Student: The target is a syntaxin N-terminal domain-containing protein from flowering plants (Mesangiospermae), possibly just one domain of it: MNDLLSDSFEIRRGQPSGGRDIELGANAPTSAGDQGMGDFFKKVQEIEKQNEKLDRLLRKLQDSHEESKAVTKAPAMKAIKQRMEKDVDEVGKVARYVKTKVEELDRENLSNRQKLGCGKGSGVDRSRTATTLYVAFQLF

The starting design is a 72-residue minibinder: SSPEEEEEISEELEEEAEEILDEALENGLSGLEILSMFKSLVFRVAKKYPNSKRVVKKIAKVVHMKLVKGIQ

A model of the two together, with the target as the first chain:
Amino acid sequence: MNDLLSDSFEIRRGQPSGGRDIELGANAPTSAGDQGMGDFFKKVQEIEKQNEKLDRLLRKLQDSHEESKAVTKAPAMKAIKQRMEKDVDEVGKVARYVKTKVEELDRENLSNRQKLGCGKGSGVDRSRTATTLYVAFQLF
Amino acid sequence: SSPEEEEEISEELEEEAEEILDEALENGLSGLEILSMFKSLVFRVAKKYPNSKRVVKKIAKVVHMKLVKGIQ
Repeated sequence: MNDLLSDSFEIRRGQPSGGRDIELGANAPTSAGDQGMGDFFKKVQEIEKQNEKLDRLLRKLQDSHEESKAVTKAPAMKAIKQRMEKDVDEVGKVARYVKTKVEELDRENLSNRQKLGCGKGSGVDRSRTATTLYVAFQLF
Repeated sequence: SSPEEEEEISEELEEEAEEILDEALENGLSGLEILSMFKSLVFRVAKKYPNSKRVVKKIAKVVHMKLVKGIQ
């Protein structure tokens, strides 16, 4: 549950992460064959939207934690903890969804190697791999 | 550790991380395999340097920037 909050990856995705829904690398293969890039970038875009939701939830949890430090009355503390419990549950759901989609992308990247010009280590393969790592790295 | 010591360690590890990424992409490793390699690097750094939060953050930032630039 706390891996995204752990000391290992305390990098804030503060500024650019969610705003990068442009088709990274896709412009080079704009032909009708697109080498699987159109569907790929739709999935990347969806993952980036979910990463933004995770960021908002994590900020909300941080705020709730700070609020709890100033609370002295039991009913108010209980309300904060209940809100945090729901937010933690939602973080878990969204994180599991993103993890599954990233794993799906990675498998599709390997399958995409069967297309002509998309073999292991090709420009397209490296672009898909790097983009997939980029969105996955934002989680961790 | 001192800020100067952390900077030297960070620069060496940043260079290692860049080399790992470049080599892994050239060799066609999957994104999950590359992620596993970076998790291993972070684990080694955390084990060797207990106050390594800033170093790990710098490594992650360098990898992120290289991925963004390489995708463009």

Where do they meet?

Tutor: Structures and binding changes alike come from a prediction model, not from measurement. Binder Gly28, Ser30 and Gly31, leading into helix 2, hydrogen-bond to target Arg113 and Asp106. Helices 2 and 3 cover a hydrophobic target patch that includes Leu133, Tyr134, Phe137 and Phe140, and lysines on helix 3 reach target Asp7 and Glu10.

Student: The first mutant has V56H and V68W, both in helix 3. Val56 has no consistent partner, while Val68 rests on target Tyr134. What happens?

Tutor: It is predicted to bind worse than the start, and no reliable pose emerges. Tryptophan may be too bulky beside Tyr134, though the histidine could equally be responsible.

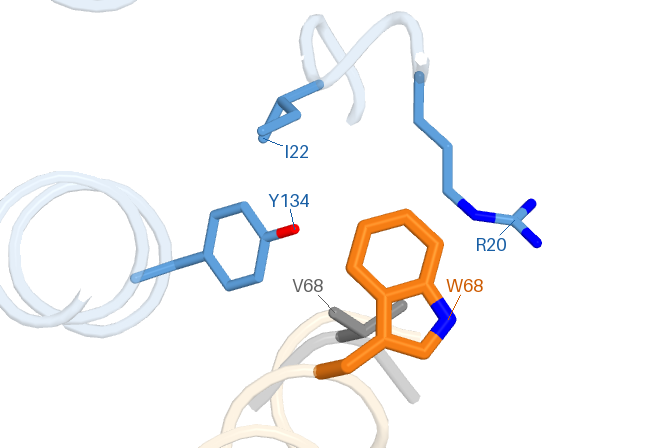
V68W near target Arg20, Ile22 and Tyr134, with the old side chain gray, the new one orange and target residues blue. In every panel, a dashed line is a polar contact in that particular model; only those that persist from model to model count as bonds in the text.

Student: What about L21I in helix 1, with L32F and I34L in helix 2? Leu32 lies against target Glu103 and Asp106, and Ile34 against target Leu133, which Leu21 only grazes.

Tutor: These are expected to reduce affinity, and the binder's placement becomes uncertain. All three positions stay hydrophobic, so side-chain shape probably matters somewhere among them.

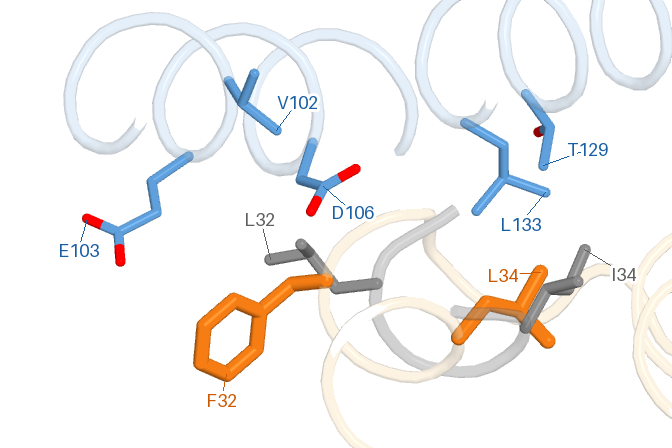
L32F and I34L with target Val102, Glu103, Asp106, Thr129 and Leu133.

Student: In helix 3, Lys53 forms a salt bridge with target Asp7, and Lys57 forms one with target Glu10 while touching Ile11. How do K53G and K57I fare?

Tutor: The mutant is expected to be a weaker binder, with no dependable pose. Losing the charges could contribute, but glycine may also loosen the helix.

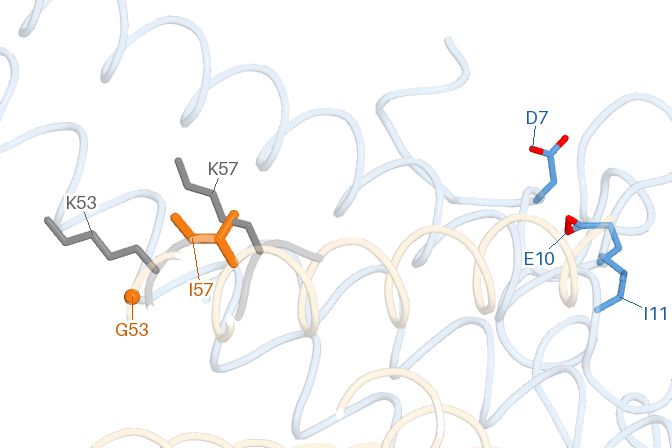
K57I and K53G with target Asp7, Glu10 and Ile11.

Student: Next come V42Y in helix 2, and K61L and I71T in helix 3. Only Ile71 has steady contacts, with target Leu24, Ala130, Thr131 and Tyr134.

Tutor: This one is predicted to bind worse and cannot be placed with confidence. A smaller, polar threonine may cover that patch poorly, although its effect is not isolated. The starting design remains the running best.

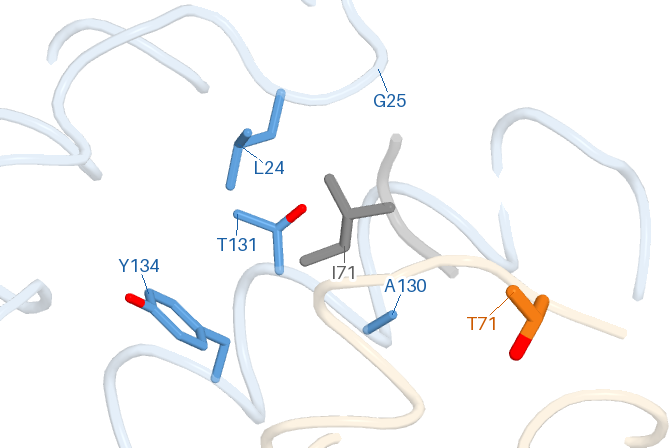
I71T laid onto the earlier design's pose, with target Leu24, Ala130, Thr131 and Tyr134.

Student: Gly31 opens helix 2, and its backbone hydrogen-bonds to target Asp106. What does G31A do?

Tutor: It is expected to enhance affinity, and this mutant becomes the running best. Ala31 keeps the hydrogen bond and adds contact with target Thr132 and Leu133. Its methyl group probably fills a small gap and may steady the helix. Binder Lys53 and Lys57 stop resting on target Asp7 and Glu10, suggesting those contacts are dispensable, and binder Ile71 leaves target Ala130.

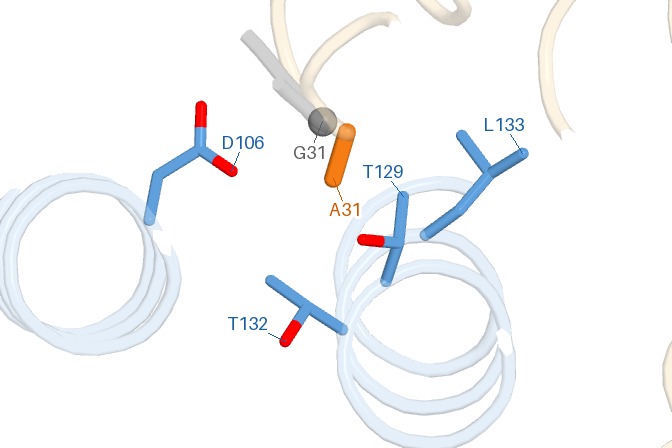
G31A with target Asp106, Thr129, Thr132 and Leu133.

Student: Keeping Ala31, what about L29M and V63I? Leu29, in the loop, brushes target Thr129, and Val63, in helix 3, sits on target Phe137.

Tutor: Predicted affinity is about the same, so neither is kept. The pose shifts, yet both new residues keep the old partners, as might be expected of conservative hydrophobic substitutions.

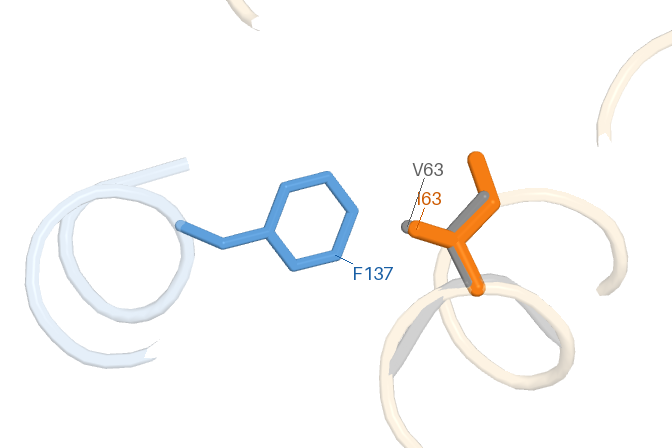
V63I beside target Phe137, with the old binder laid onto the new pose.

Student: And E26I, I34R and L67H, one in each helix? Glu26 skims target Gly121 and Arg126, Ile34 meets target Leu133, and Leu67 covers target Ala130, Leu133 and Tyr134.

Tutor: They are expected to reduce affinity sharply, leaving no trustworthy pose. A likely cause is putting charged or polar groups against the hydrophobic surface around Leu133, where shedding their water is costly.

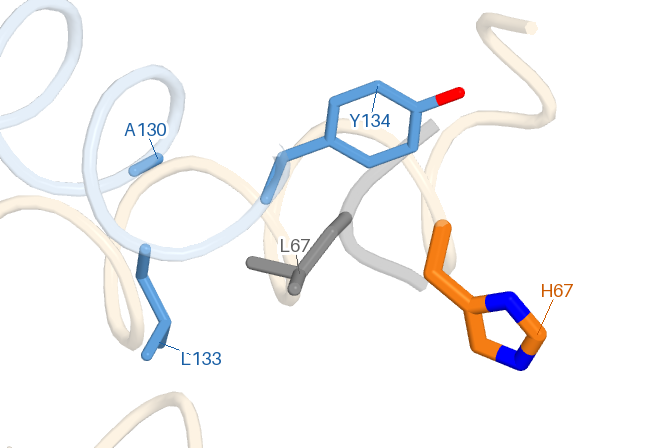
L67H laid onto the earlier design's pose, with target Ala130, Leu133 and Tyr134.

Student: V63K and L67V change the helix 3 residue on target Phe137 and the one spanning target Ala130, Leu133 and Tyr134. What follows?

Tutor: The mutant is predicted to bind worse. In a shifted pose, Lys63 still touches Phe137, but Val67 retains only Tyr134. Binder Ala60 loses Phe137, while binder Val42 gains target Phe140. Valine may be too short to replace leucine, and the added charge may also cost something.

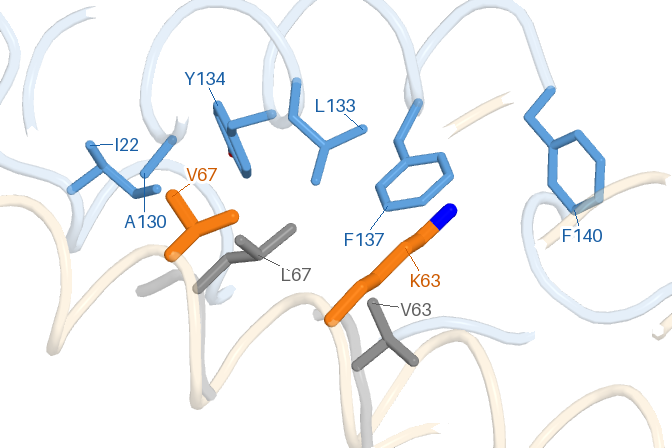
L67V and V63K with target Ala130, Leu133, Tyr134, Phe137 and Phe140.

Student: Suppose that same leucine changes through L67F, together with I71E. Binder Ile71 now lies against target Ile22 and Tyr134.

Tutor: That is expected to be a weaker binder. Phe67 hardly reaches target Ala130, and Glu71 has no stable contact. The binder moves, gaining contacts earlier in helix 3 but separating its Val68 from Tyr134. Either the rigid ring or the acidic group could be unsettling this end of the helix.

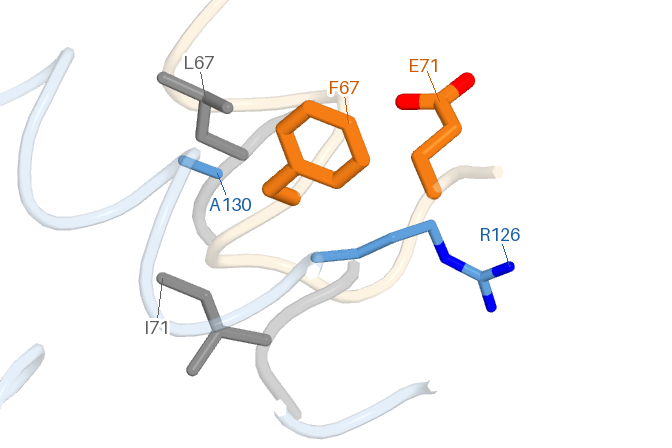
I71E and L67F near target Arg126 and Ala130, with the old binder laid onto the new pose.

Student: What about L32H alone? Leu32 lies along target Glu103 and Asp106, and its backbone hydrogen-bonds to Asp106.

Tutor: It is expected to reduce affinity. His32 keeps the backbone bond but loses the side-chain packing. As the pose shifts, binder Ser30 loses its bond to Asp106 and binder Lys39 leaves target Phe140. Leucine seems to fit the carbon portions of these acidic residues better than a ring does, which also agrees with the mutant containing L32F.

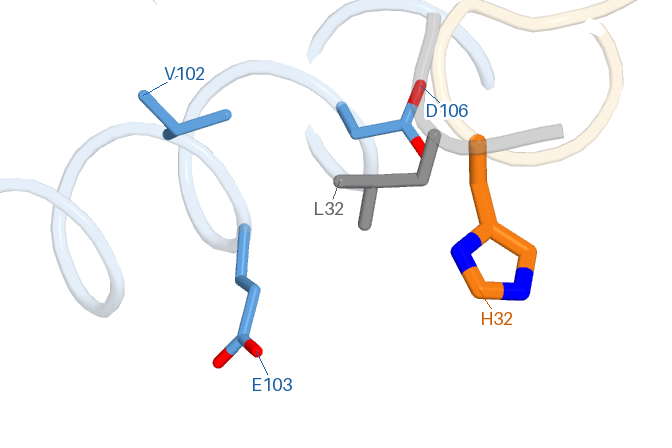
L32H with target Val102, Glu103 and Asp106.

Student: Now take G28L, H64F and I71L. The backbone of loop residue Gly28 bonds to target Arg113. In helix 3, His64 and Ile71 both touch target Tyr134, and Ile71 also meets target Ile22.

Tutor: This mutant is predicted to bind far worse, with no clear placement. The loop may need glycine's flexibility, but these substitutions cannot be judged separately here.

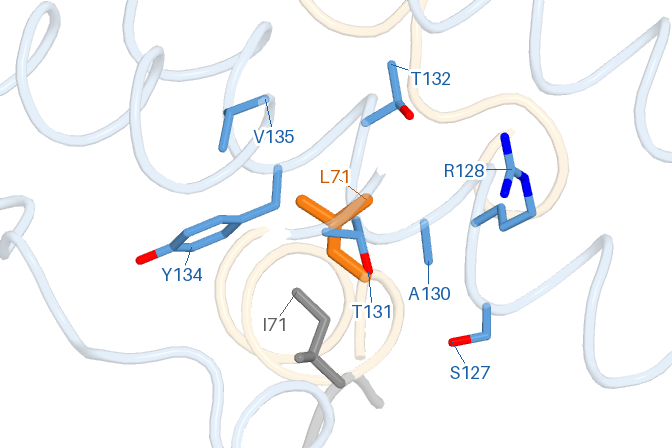
I71L laid onto the earlier design's pose, with target residues including Ala130, Thr131 and Tyr134.

Student: How about S30W with K57Q? Ser30 hydrogen-bonds to target Asp106 from the loop, and Lys57 currently has no regular partner.

Tutor: Expected affinity drops greatly, and the pose is unresolved. The serine substitution is the likelier cause, since it replaces a small hydrogen-bonding group with a large ring, though that remains an inference.

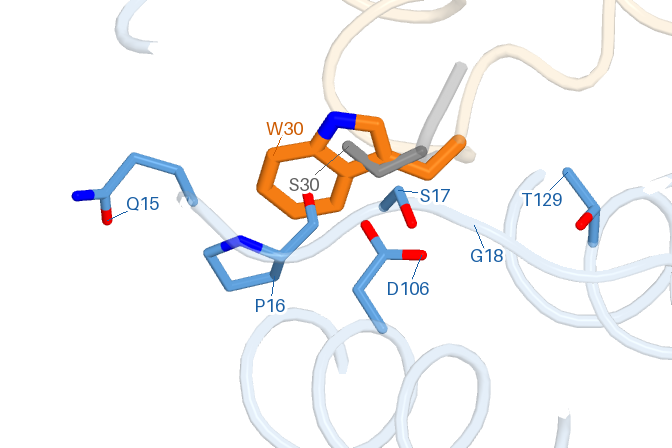
S30W with target residues including Gln15, Pro16, Asp106 and Thr129.

Student: Another mutant combines S30N, K39V and Q72Y. Besides Ser30 on target Asp106, that changes Lys39, which meets target Phe140 from helix 2, and the terminal Gln72, which has no lasting contact.

Tutor: It is expected to be a much weaker binder, again without a reliable pose. Asparagine can form hydrogen bonds, but perhaps not with serine's geometry. Valine at 39 may also suit the helix poorly.

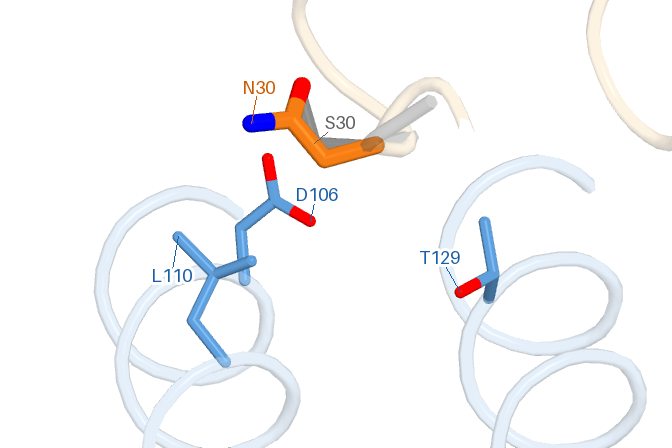
S30N with target Asp106, Leu110 and Thr129.

Student: What does G28Q do by itself, at the glycine whose backbone bonds to target Arg113?

Tutor: It is predicted to bind far worse, and no convincing pose remains. Here the effect belongs to one substitution. The loop may require backbone angles that favor glycine, or lack room for a large side chain. Either explanation also fits the mutant containing G28L.

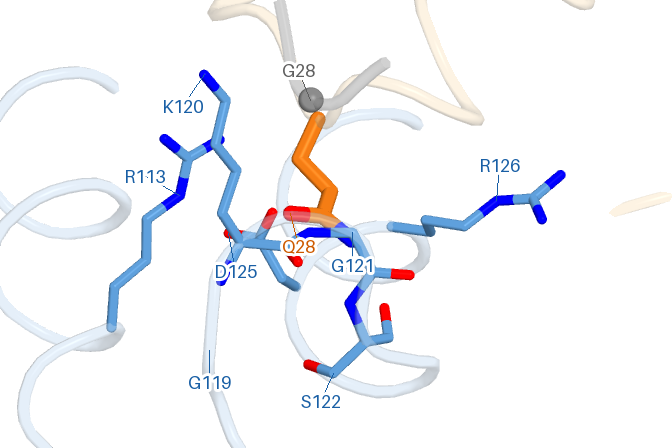
G28Q laid onto the earlier design's pose, with target residues including Arg113, Lys120, Asp125 and Arg126.

Student: And I34M, where helix 2 presses on target Leu133?

Tutor: It is expected to reduce affinity. Met34 reaches target Thr129 as well as Leu133, but the pose shifts. Despite some gains elsewhere, binder Leu25 loses Thr129 and binder Leu67 loses target Leu133 and Tyr134. Isoleucine's branched shape may seat the helices better, consistent with the mutants carrying leucine or arginine here.

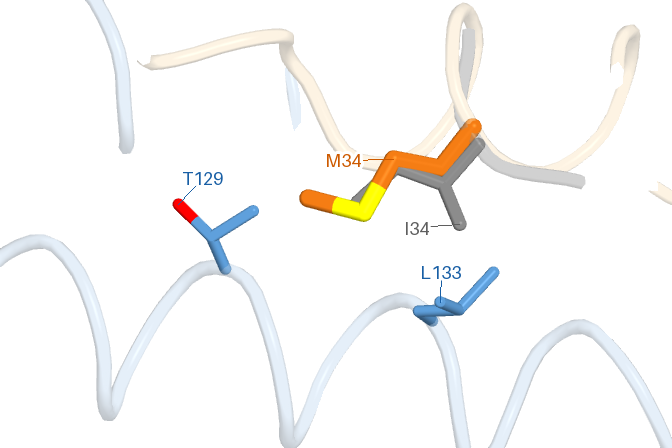
I34M with target Thr129 and Leu133.

Student: Next are L35Y in helix 2, and K57M and H64A in helix 3. Leu35 contacts target Leu133, Phe137 and Phe140, Lys57 has no steady partner, and His64 rests on target Tyr134.

Tutor: This is expected to be a much stronger binder, and it becomes the running best. Tyr35 keeps leucine's partners and adds target Phe9 and Ala136. Met57 reaches target Leu5 and Phe140, and Ala64 sits on Phe137. In the shifted pose, binder Ala31 gains target Thr129, binder Val42 gains Phe140, and binder Lys61 bonds to the backbone of target Gln138. Binder Leu25, Lys39 and Ala60 lose contacts. Plausibly, the broad ring and flexible methionine enclose the hydrophobic patch while alanine makes room, but the credit belongs to the set.

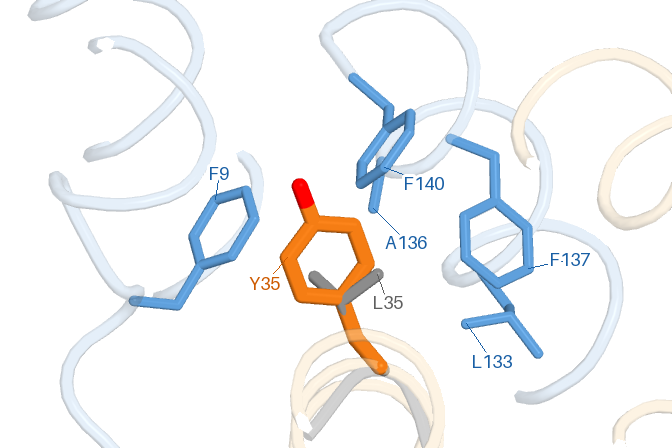
L35Y with target Phe9, Leu133, Ala136, Phe137 and Phe140.

Student: From there, what about S30Y, E33Y and Y35M? Ser30 bonds to target Asp106 and touches Leu110. In helix 2, Glu33 grazes target Ile11 and Arg13, and Tyr35 has the contacts just described.

Tutor: The mutant is predicted to bind worse. Tyr30 makes only glancing contacts, Tyr33 has no steady ones, and Met35 retains just target Ala136 and Phe137. The pose moves and binder Leu29 gains a backbone bond to target Arg113, apparently too little to offset losing the serine's bond and the ring's coverage.

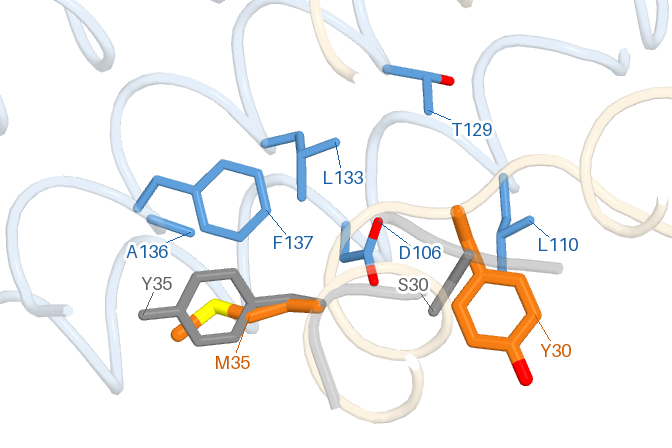
Y35M and S30Y with target Asp106, Leu110, Ala136 and Phe137, the old binder laid onto the new pose.

Student: E14N is in helix 1 and V55A in helix 3. Neither original residue consistently touches the target. What is the result?

Tutor: The pair is expected to enhance affinity and joins the running best. Neither new residue has a steady target contact. Elsewhere, binder Leu32, Lys39 and Ile71 gain target Val102, Phe140 and Thr129, respectively, while binder Lys61 loses its hydrogen bonds to the target backbone. The contacts do not explain the gain, which may be indirect.

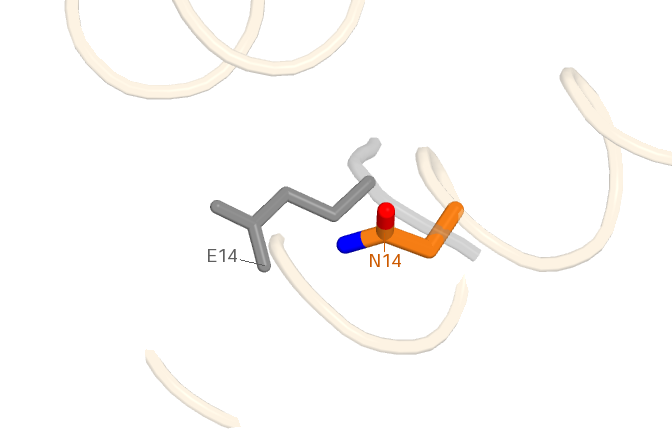
E14N, with no target residue close enough to be drawn.

Student: What about L29K? That loop leucine lightly touches target Arg113 and Thr129.

Tutor: It is predicted to bind worse and is not kept. Lys29 makes the same light contacts, but binder Val68 and Gln72 lose target Ala130, and binder Ile71 loses Thr129. Since methionine appears tolerated in an earlier mutant, positive charge near Arg113 may be the difficulty, though the local contacts do not show it.

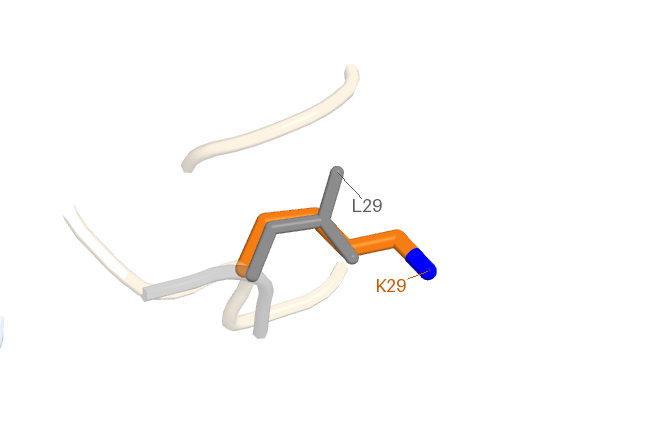
L29K, with no target residue near enough to be drawn.

Student: Which design comes out best overall?

Tutor: The one carrying E14N, G31A, L35Y, V55A, K57M and H64A. Its modelled interface is confident, and it is predicted to bind far better than the start. Its sequence is: SSPEEEEEISEELNEEAEEILDEALENGLSALEIYSMFKSLVFRVAKKYPNSKRAVMKIAKVVAMKLVKGIQ

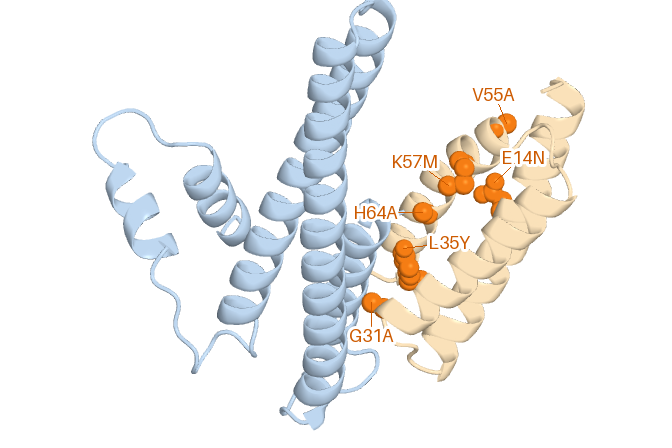
The whole final complex, with the target pale blue, the binder pale orange and side chains that differ from the start as orange spheres.

Student: So what does this target want from a binder?

Tutor: The predictions favor a compact hydrogen-bonding loop beside a broad hydrophobic face. On the binder, that means glycine at 28 for target Arg113, serine at 30 for target Asp106, and alanine at 31 against target Thr129, Thr132 and Leu133. Branched aliphatic side chains suit the neighboring positions, leucine at 32 and isoleucine at 34.

Around target Phe137 and Phe140, they favor the combination of aromatic Tyr35, flexible Met57 and small Ala64, supported by binder Phe38, Lys39 and Val42. Nonpolar binder Met65, Val68 and Ile71 extend the coverage over target Tyr134, Ala130 and Thr129.

They disfavor large side chains at 28 and 30, rings at 32, lysine at 29, and polar or charged replacements at 34, 67 and 71. Several of those warnings rest on combined substitutions, so they are less certain than the ones from G28Q, L29K and L32H alone.